# Nanobody variants against an Asgard nucleotidyltransferase domain-containing protein

The surface this nanobody (VHH) covers mixes acidic loop and strand residues, a lysine-bearing helix and hydrophobic side chains. It belongs to a nucleotidyltransferase domain-containing protein from the Asgard group. Nothing here is measured: every structure and outcome is a prediction.

Target sequence: MNLNEIMKELFQIKEYDVLIFGSFLKGEWREDSDIDIAVLSHDCDMMVNKKLKQSLLGKVPSKYDITIFESLPSVIKASILQNYEIIFGDPLEIGEYLRRYWKEWQDYEHRLELPSLDEMRVNISR

Starting nanobody: QLQLQESGPGLVKPSETLSLTCTVSGGSIGGLHKLWGWIRQPPGKGLEWIGHILLYEGAYYNPSLENRVTISVDTSKNQFSLKLSSVTAADTAVYYCARGAVDDGEFDHRGQGTLVTVSS

Folding the sequences together gives this model.
């Protein structure tokens, strides 16, 4: 599976800003695995984004795992920003748009570096 | 494609611990943007959320169960598990493992389910 084949299968959502990330780009993807897709909604409203996601899922093969970027926690946004490729959309406009979220992550990361040592030691367990 | 398969004992004695494992294939459990969880359906009743876990944020549990339930992940085996302690007949249900997405907080895939009966 290559990016040209992915672009063909995702043709129905080509009007959106569409990114690929995750295991496909890390060389860890297997042919029988899902492919991680992030869509930029340009909207921070969670309900709007939930409806958008449902609409997009109806337009693509089920192996594509659609995620709405703006509805993600900042740490997950940052993970995507470090390693993604653009499937649809103008690279310059997308790059400029995503720059604000990179700055948001840097501000969040600075607060984490200033918090108490106990906060820096917190694991994902509850 | 993504497949989730529940496994574990179908019969558990009262006061013991119910223990189930979900084996994930066709996808990696290691994705940061995914949540992995358990739901159940008692006979003749609707679905009940048990809990879910996010790899880098921890587990969240239904308040009605939280002192009896543990969800854990074994990324090396691509599996996650449920332990429910001190079971009673009320815990008899079909148990499903499930995956969801952190961007909408809903489960989008689940296993076929496994019946667990709590009986002497």
């Amino acid at each position: 599976m290559n990016l040209n084949e992915i672009m063909k299968e995702l043709f129905q959502i080509k009007e959106y800003d569409v990114l690929i990330f995750g295991s496909f780009l890390k060389g860890e993807w297997r042919e029988d695995s899902d492919i991680d897709i992030a869509v930029l909604s340009h909207d921070c409203d969670m309900m709007v984004n939930k409806k958008l996601k449902q609409s997009l899922l109806g337009k693509v093969p089920s192996k594509y795992d659609i995620t709405i970027f703006e509805s993600l926690p900042s740490v997950i946004k940052a993970s995507i920003l470090q390693n993604y490729e653009i499937i649809f959309g103008d690279p310059l406009e997308i790059g400029e748009y995503l720059r604000r979220y990179w700055k948001e992550w840097q501000d969040y990361e600075h607060r984490l570096e200033l918090p108490s040592l106990d906060e820096m030691r917190v694991n994902i367990s509850r | 494609q993504l497949q989730l398969q529940e496994s574990g004992p179908g019969l558990v004695k009262p006061s013991e611990t119910l223990s189930l494992t979900c084996t994930v294939s066709g996808g990696s459990i290691g994705g940061l943007h995914k949540l992995w969880g358990w739901i159940r359906q008692p006979p003749g009743k609707g679905l009940e959320w048990i809990g879910h876990i996010l790899l880098y944020e921890g587990a969240y549990y239904n308040p009605s169960l939280e002192n009896r339930v543990t969800i854990s992940v074994d990324t090396s085996k691509n599996q996650f598990s449920l332990k429910l302690s001190s079971v009673t007949a009320a815990d008899t249900a079909v148990y499903y493992c499930a995956r969801g997405a952190v961007d909408d907080g809903e489960f989008d895939h689940r296993g076929q389910g496994t019946l667990v009966t709590v009986s002497s």

Numbering is sequential along each chain and follows no antibody scheme. All mutations are in the binder, and each trial is compared with the template, the best design so far.

## Trial 1: Lys34→Asn/Asp103→Lys

Lys34→Asn/Asp103→Lys gives a looser predicted binder than the template. It removes a positive charge from CDR1 and reverses a negative one in CDR3. Neither the starting nanobody nor this variant docks reliably, so contacts cannot explain the drop.

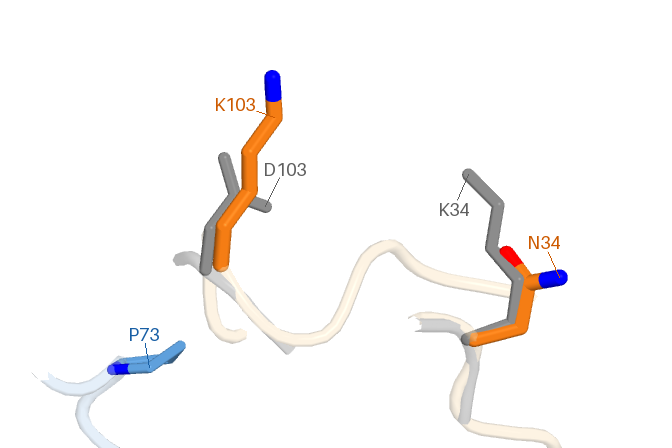
Lys34→Asn/Asp103→Lys with target Pro73, the old binder overlaid on the new pose; old side chains are gray, new ones orange and target residues blue. Only one of the repeated predictions is pictured each time, with dashes for its possible hydrogen bonds; some don't hold up in repeat predictions, and the text doesn't count them.

## Trial 2: Tyr56→Phe/Asp103→Leu

Tyr56→Phe/Asp103→Leu is likely a setback. CDR2 loses a hydroxyl and CDR3 a carboxylate, making both loops greasier. The pose remains uncertain, and the two effects cannot be separated.

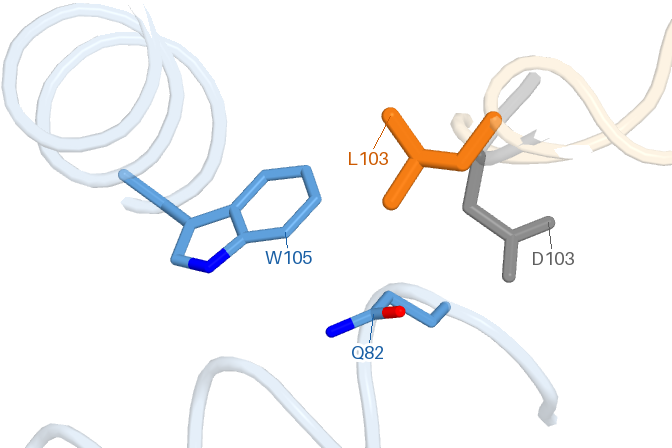
Asp103→Leu with target Gln82 and Trp105, the old binder overlaid on the new pose.

## Trial 3: His33→Leu/Asp104→Thr

In the His33→Leu/Asp104→Thr variant, the modelled interaction weakens. A polar ring in CDR1 becomes aliphatic, while a CDR3 acid becomes neutral. There is no trustworthy complex to show which matters.

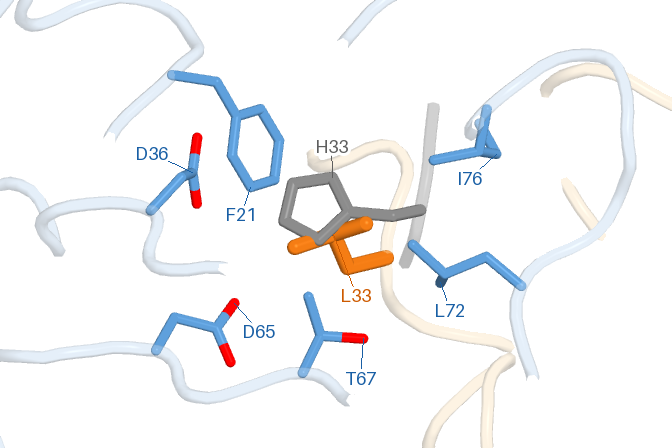
His33→Leu with target residues including Phe21, Asp36 and Asp65.

## Trial 4: Arg99→His

Arg99→His seems to hurt predicted binding. A long cation at the base of CDR3 gives way to a shorter, mostly neutral ring. The charge may be useful against a partly acidic surface, but no dependable pose supports that inference.

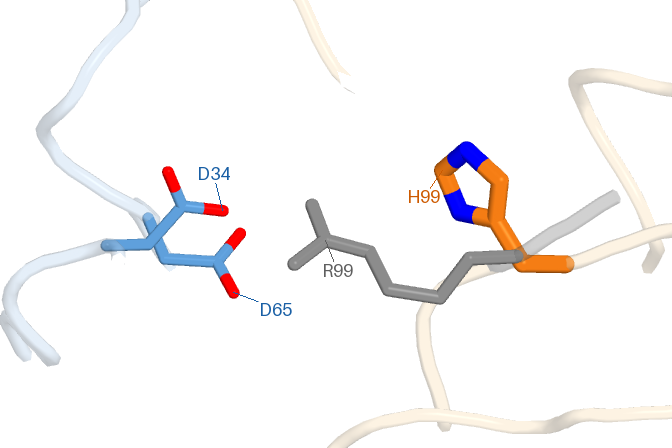
Arg99→His with target Asp34 and Asp65.

## Trial 5: Asp103→Phe

The Asp103→Phe variant is predicted to engage the target less strongly than the template does. An aromatic ring replaces the CDR3 acid without settling the docking, which suggests that hydrophobic bulk is not what this position needs.

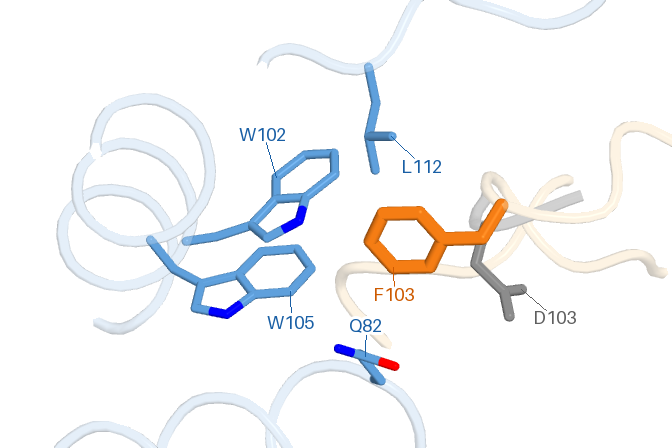
Asp103→Phe with target Gln82, Trp102, Trp105 and Leu112, the old binder overlaid on the new pose.

## Trial 6: Leu32→Asp

Compared with the template, the binder carrying Leu32→Asp shows a loss of computed affinity. A carboxylate costs more to bury than leucine, which could matter in CDR1, although the binder's placement is too uncertain to tell.

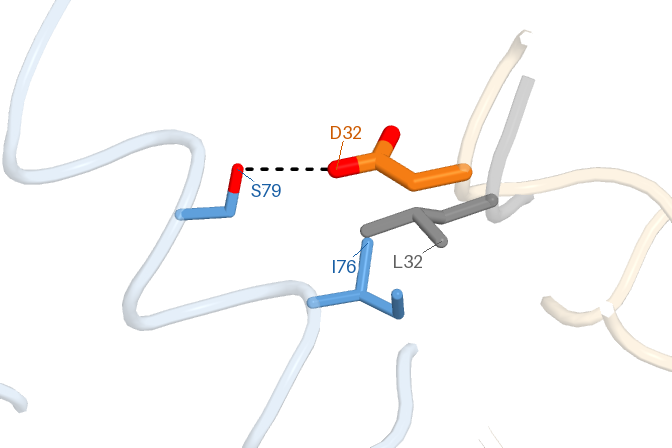
Leu32→Asp with target Ile76 and Ser79.

## Trial 7: Lys34→His/Leu55→Phe

Lys34→His/Leu55→Phe yields a binder expected to hold more loosely. CDR1 largely loses a charge and CDR2 gains an aromatic ring, again without a reliable pose. Both Lys34 replacements fare worse, but each comes with a second mutation. The starting nanobody remains the template.

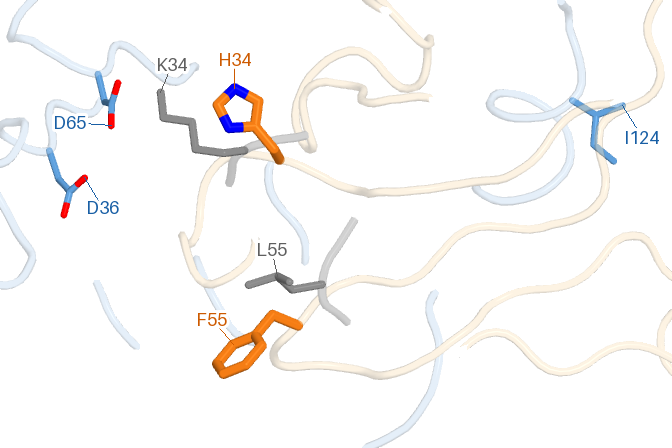
Lys34→His/Leu55→Phe with target Asp36, Asp65 and Ile124.

## Trial 8: Gly26→Tyr

Gly26→Tyr is likely an improvement. The binder now adopts a credible pose, with the new CDR1 tyrosine resting against target Asp32. Glycine has no side chain to offer that loop, so the ring plausibly adds contact surface, and it may also restrict CDR1's flexibility. Tyr26 joins the template.

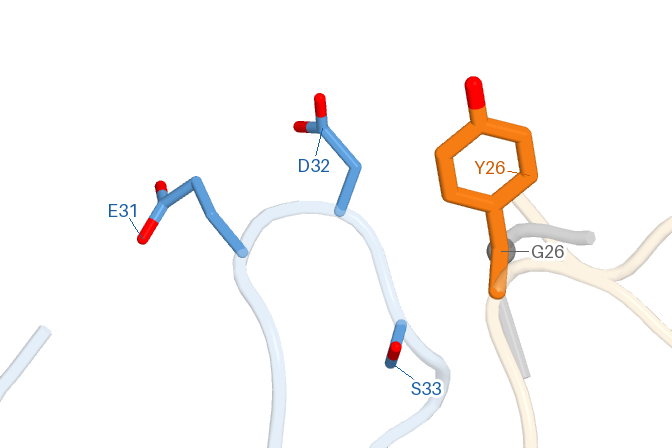
Gly26→Tyr with target Glu31, Asp32 and Ser33.

## Trial 9: Ile29→Val/Asp104→Thr

In the Ile29→Val/Asp104→Thr variant, the predicted interaction strengthens. Position 29 in CDR1 makes no lasting target contact with either side chain. In CDR3, Asp104 lies against target Lys53 and forms a salt bridge with it; threonine keeps the packing but gives up the bridge. Binder Arg99 also loses its salt bridge to target Asp65.

Those losses do not explain a gain, though exposed salt bridges often contribute little once desolvation is paid for. Both mutations are carried forward, and neither can claim the credit alone.

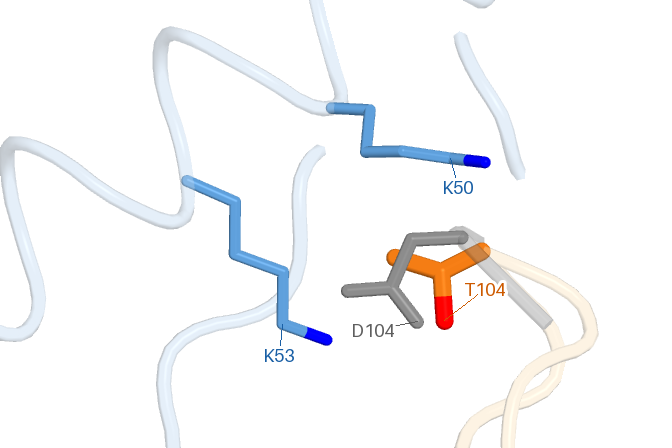
Asp104→Thr with target Lys50 and Lys53.

## Trial 10: Tyr56→Asn/Asp103→Asn

Tyr56→Asn/Asp103→Asn seems to hurt badly, and the model no longer places the binder reliably. In the template, Tyr56 covers a hydrophobic patch of target Pro73, Val75 and Ile76. Binder Asp103 nestles among target Lys53, Thr67, Ser71 and Leu72, forming a salt bridge to Lys53 and a hydrogen bond to the backbone of target Ile68.

Asparagine is probably too small and polar for the patch, and at 103 it keeps the shape but loses the charge. Either change could be responsible.

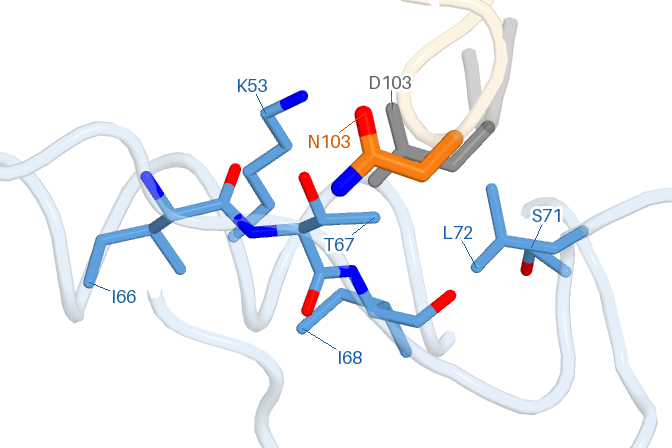
Asp103→Asn overlaid on the template's pose, with target residues including Lys53, Thr67 and Ile68.

## Trial 11: His33→Leu

The His33→Leu variant is predicted to engage the target far less strongly than the template does. His33 leans on target Phe21 and hydrogen-bonds to target Asp36, whereas the leucine variant has no dependable pose. Leucine can pack but its side chain cannot hydrogen-bond, so this site appears to need the polar ring. The same mutation may account for the setback in trial 3.

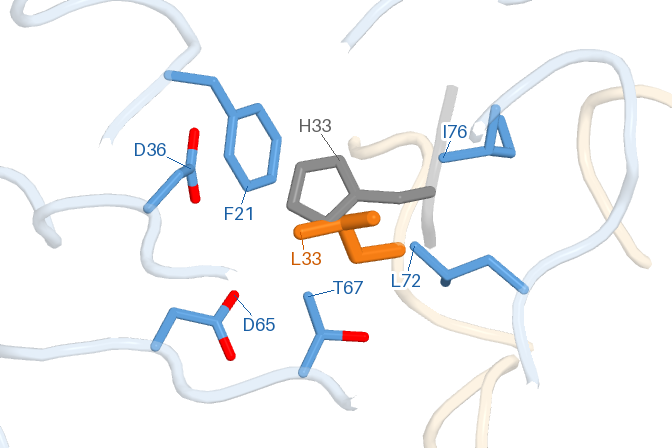
His33→Leu with target residues including Phe21, Asp36 and Thr67.

## Trial 12: Asp103→Gln

Against the template, the binder carrying Asp103→Gln shows a large loss of predicted affinity, and its docking becomes uncertain. Glutamine is neutral, so it cannot form the salt bridge with target Lys53, and its extra methylene may misalign the hydrogen bond to the target's Ile68 backbone. Replacing Asp103 is thus costly even with Tyr56 intact.

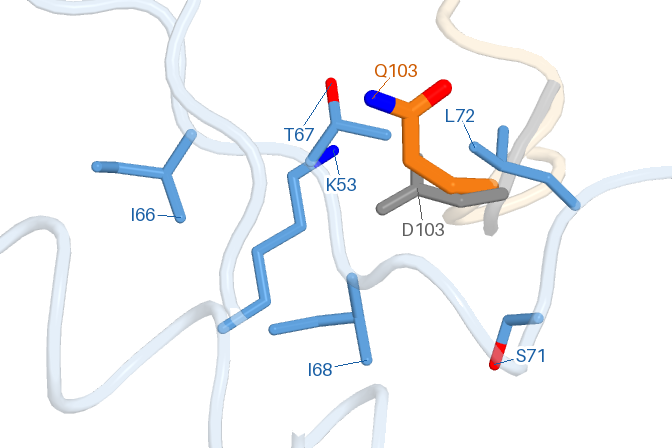
Asp103→Gln overlaid on the template's pose, with target residues including Lys53, Ile68 and Ser71.

## Trial 13: Leu35→Phe

Leu35→Phe produces a tighter predicted binder. Neither side chain at this CDR1 position touches the target consistently, but contacts appear elsewhere: binder Leu32 meets target Ile76, and binder Val102 meets target Leu72. Binder Lys34 also comes close to the like-charged target Lys53.

The larger ring may brace the loops so that better hydrophobic packing outweighs that repulsion. Phe35 is kept.

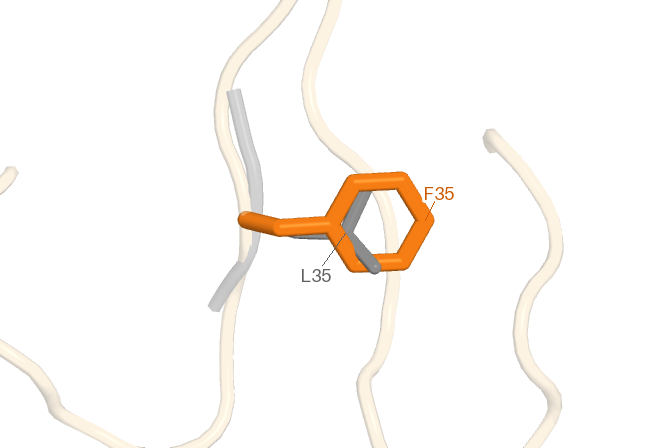
Leu35→Phe, with no target residue near enough to draw.

## Trial 14: Gly30→Ser

Gly30→Ser is likely a wash. Neither glycine nor serine makes a persistent target contact here, and CDR1 apparently accommodates the small side chain without benefit. The template keeps Gly30.

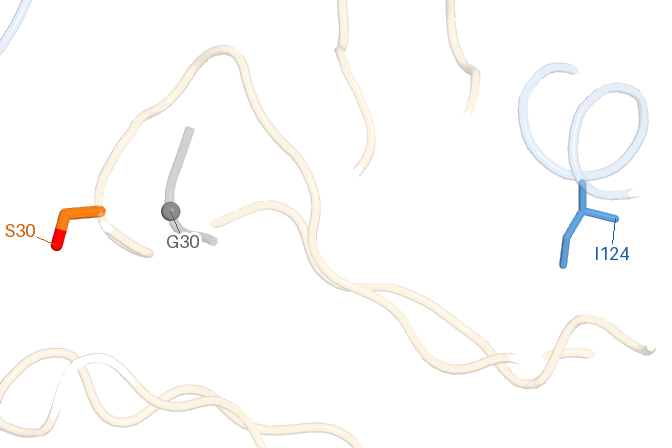
Gly30→Ser with target Ile124.

## Trial 15: Gly31→Ser

In the Gly31→Ser variant, the computed interaction strengthens. This CDR1 position has no stable target contact before or after, but binder Lys34 no longer sits close to target Lys53. Serine may favor a loop shape that eases the repulsion between them. Ser31 enters the template.

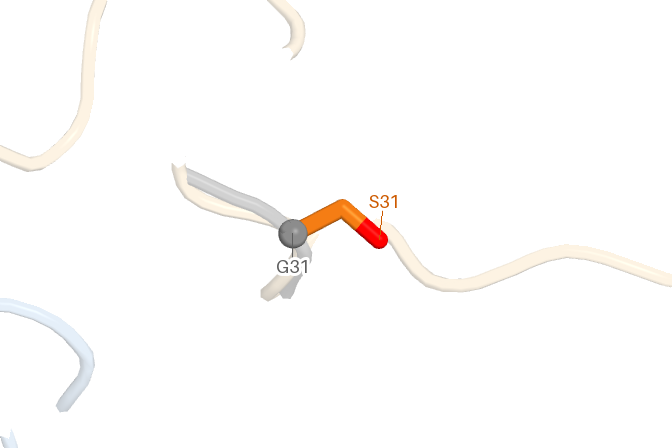
Gly31→Ser, with no target residue within drawing range.

## Trial 16: Asp103→Gln

On the updated template, Asp103→Gln again seems to hurt predicted binding severely. Aspartate makes the same contacts as before, including those to target Lys53 and the Ile68 backbone, and glutamine again leaves the pose unresolved. Phe35 and Ser31 apparently cannot compensate, so Asp103 stays.

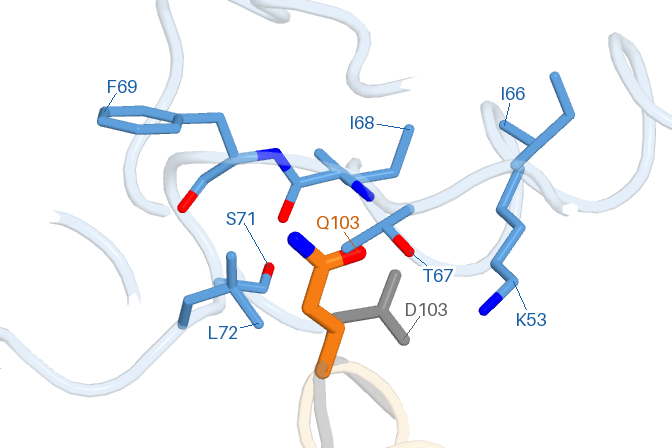
Asp103→Gln overlaid on the template's pose, with target residues including Lys53, Ile68 and Phe69.

## What this target wants from a binder

The best design comes from trial 15 and carries Gly26→Tyr/Ile29→Val/Gly31→Ser/Leu35→Phe/Asp104→Thr. It ranks far above the start, and its interface is predicted with moderate confidence.

Final nanobody: QLQLQESGPGLVKPSETLSLTCTVSYGSVGSLHKFWGWIRQPPGKGLEWIGHILLYEGAYYNPSLENRVTISVDTSKNQFSLKLSSVTAADTAVYYCARGAVDTGEFDHRGQGTLVTVSS

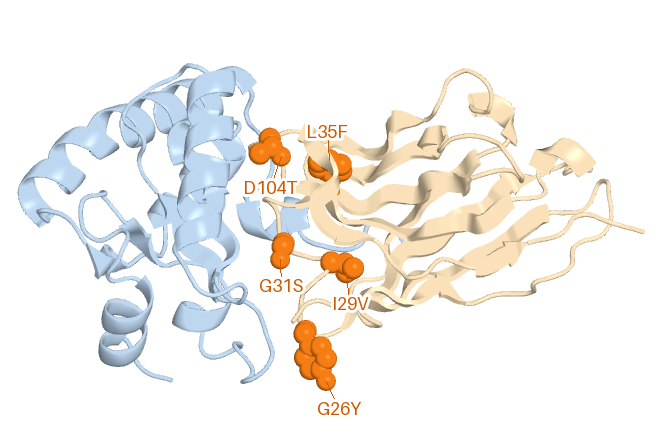
The final complex, with the target pale blue, the binder pale orange and side chains that differ from the start as orange spheres.

The predictions most clearly favor a short acid at binder position 103, facing target Lys53 and the Ile68 backbone, and histidine at 33, against target Phe21 and Asp36. They also favor tyrosine at 26 beside target Asp32, whose backbone hydrogen-bonds to that of binder Gln1.

Binder Leu32, Tyr56 and Val102 supply hydrophobic contact with the target stretch from Leu72 to Ile76. Salt bridges join binder Lys34 to target Asp65 and binder Glu106 to target Lys50. Neutral Thr104 lies against target Lys50 and Lys53, with a backbone hydrogen bond to Lys50. Behind the contacts, Phe35 and Ser31 appear to help by shaping the loops.

The predictions argue against neutral or bulky replacements at 103, leucine at 33, an acid at 32 and histidine at 99. Close like charges are probably best avoided too, and one such pair remains between binder Asp108 and target Asp65.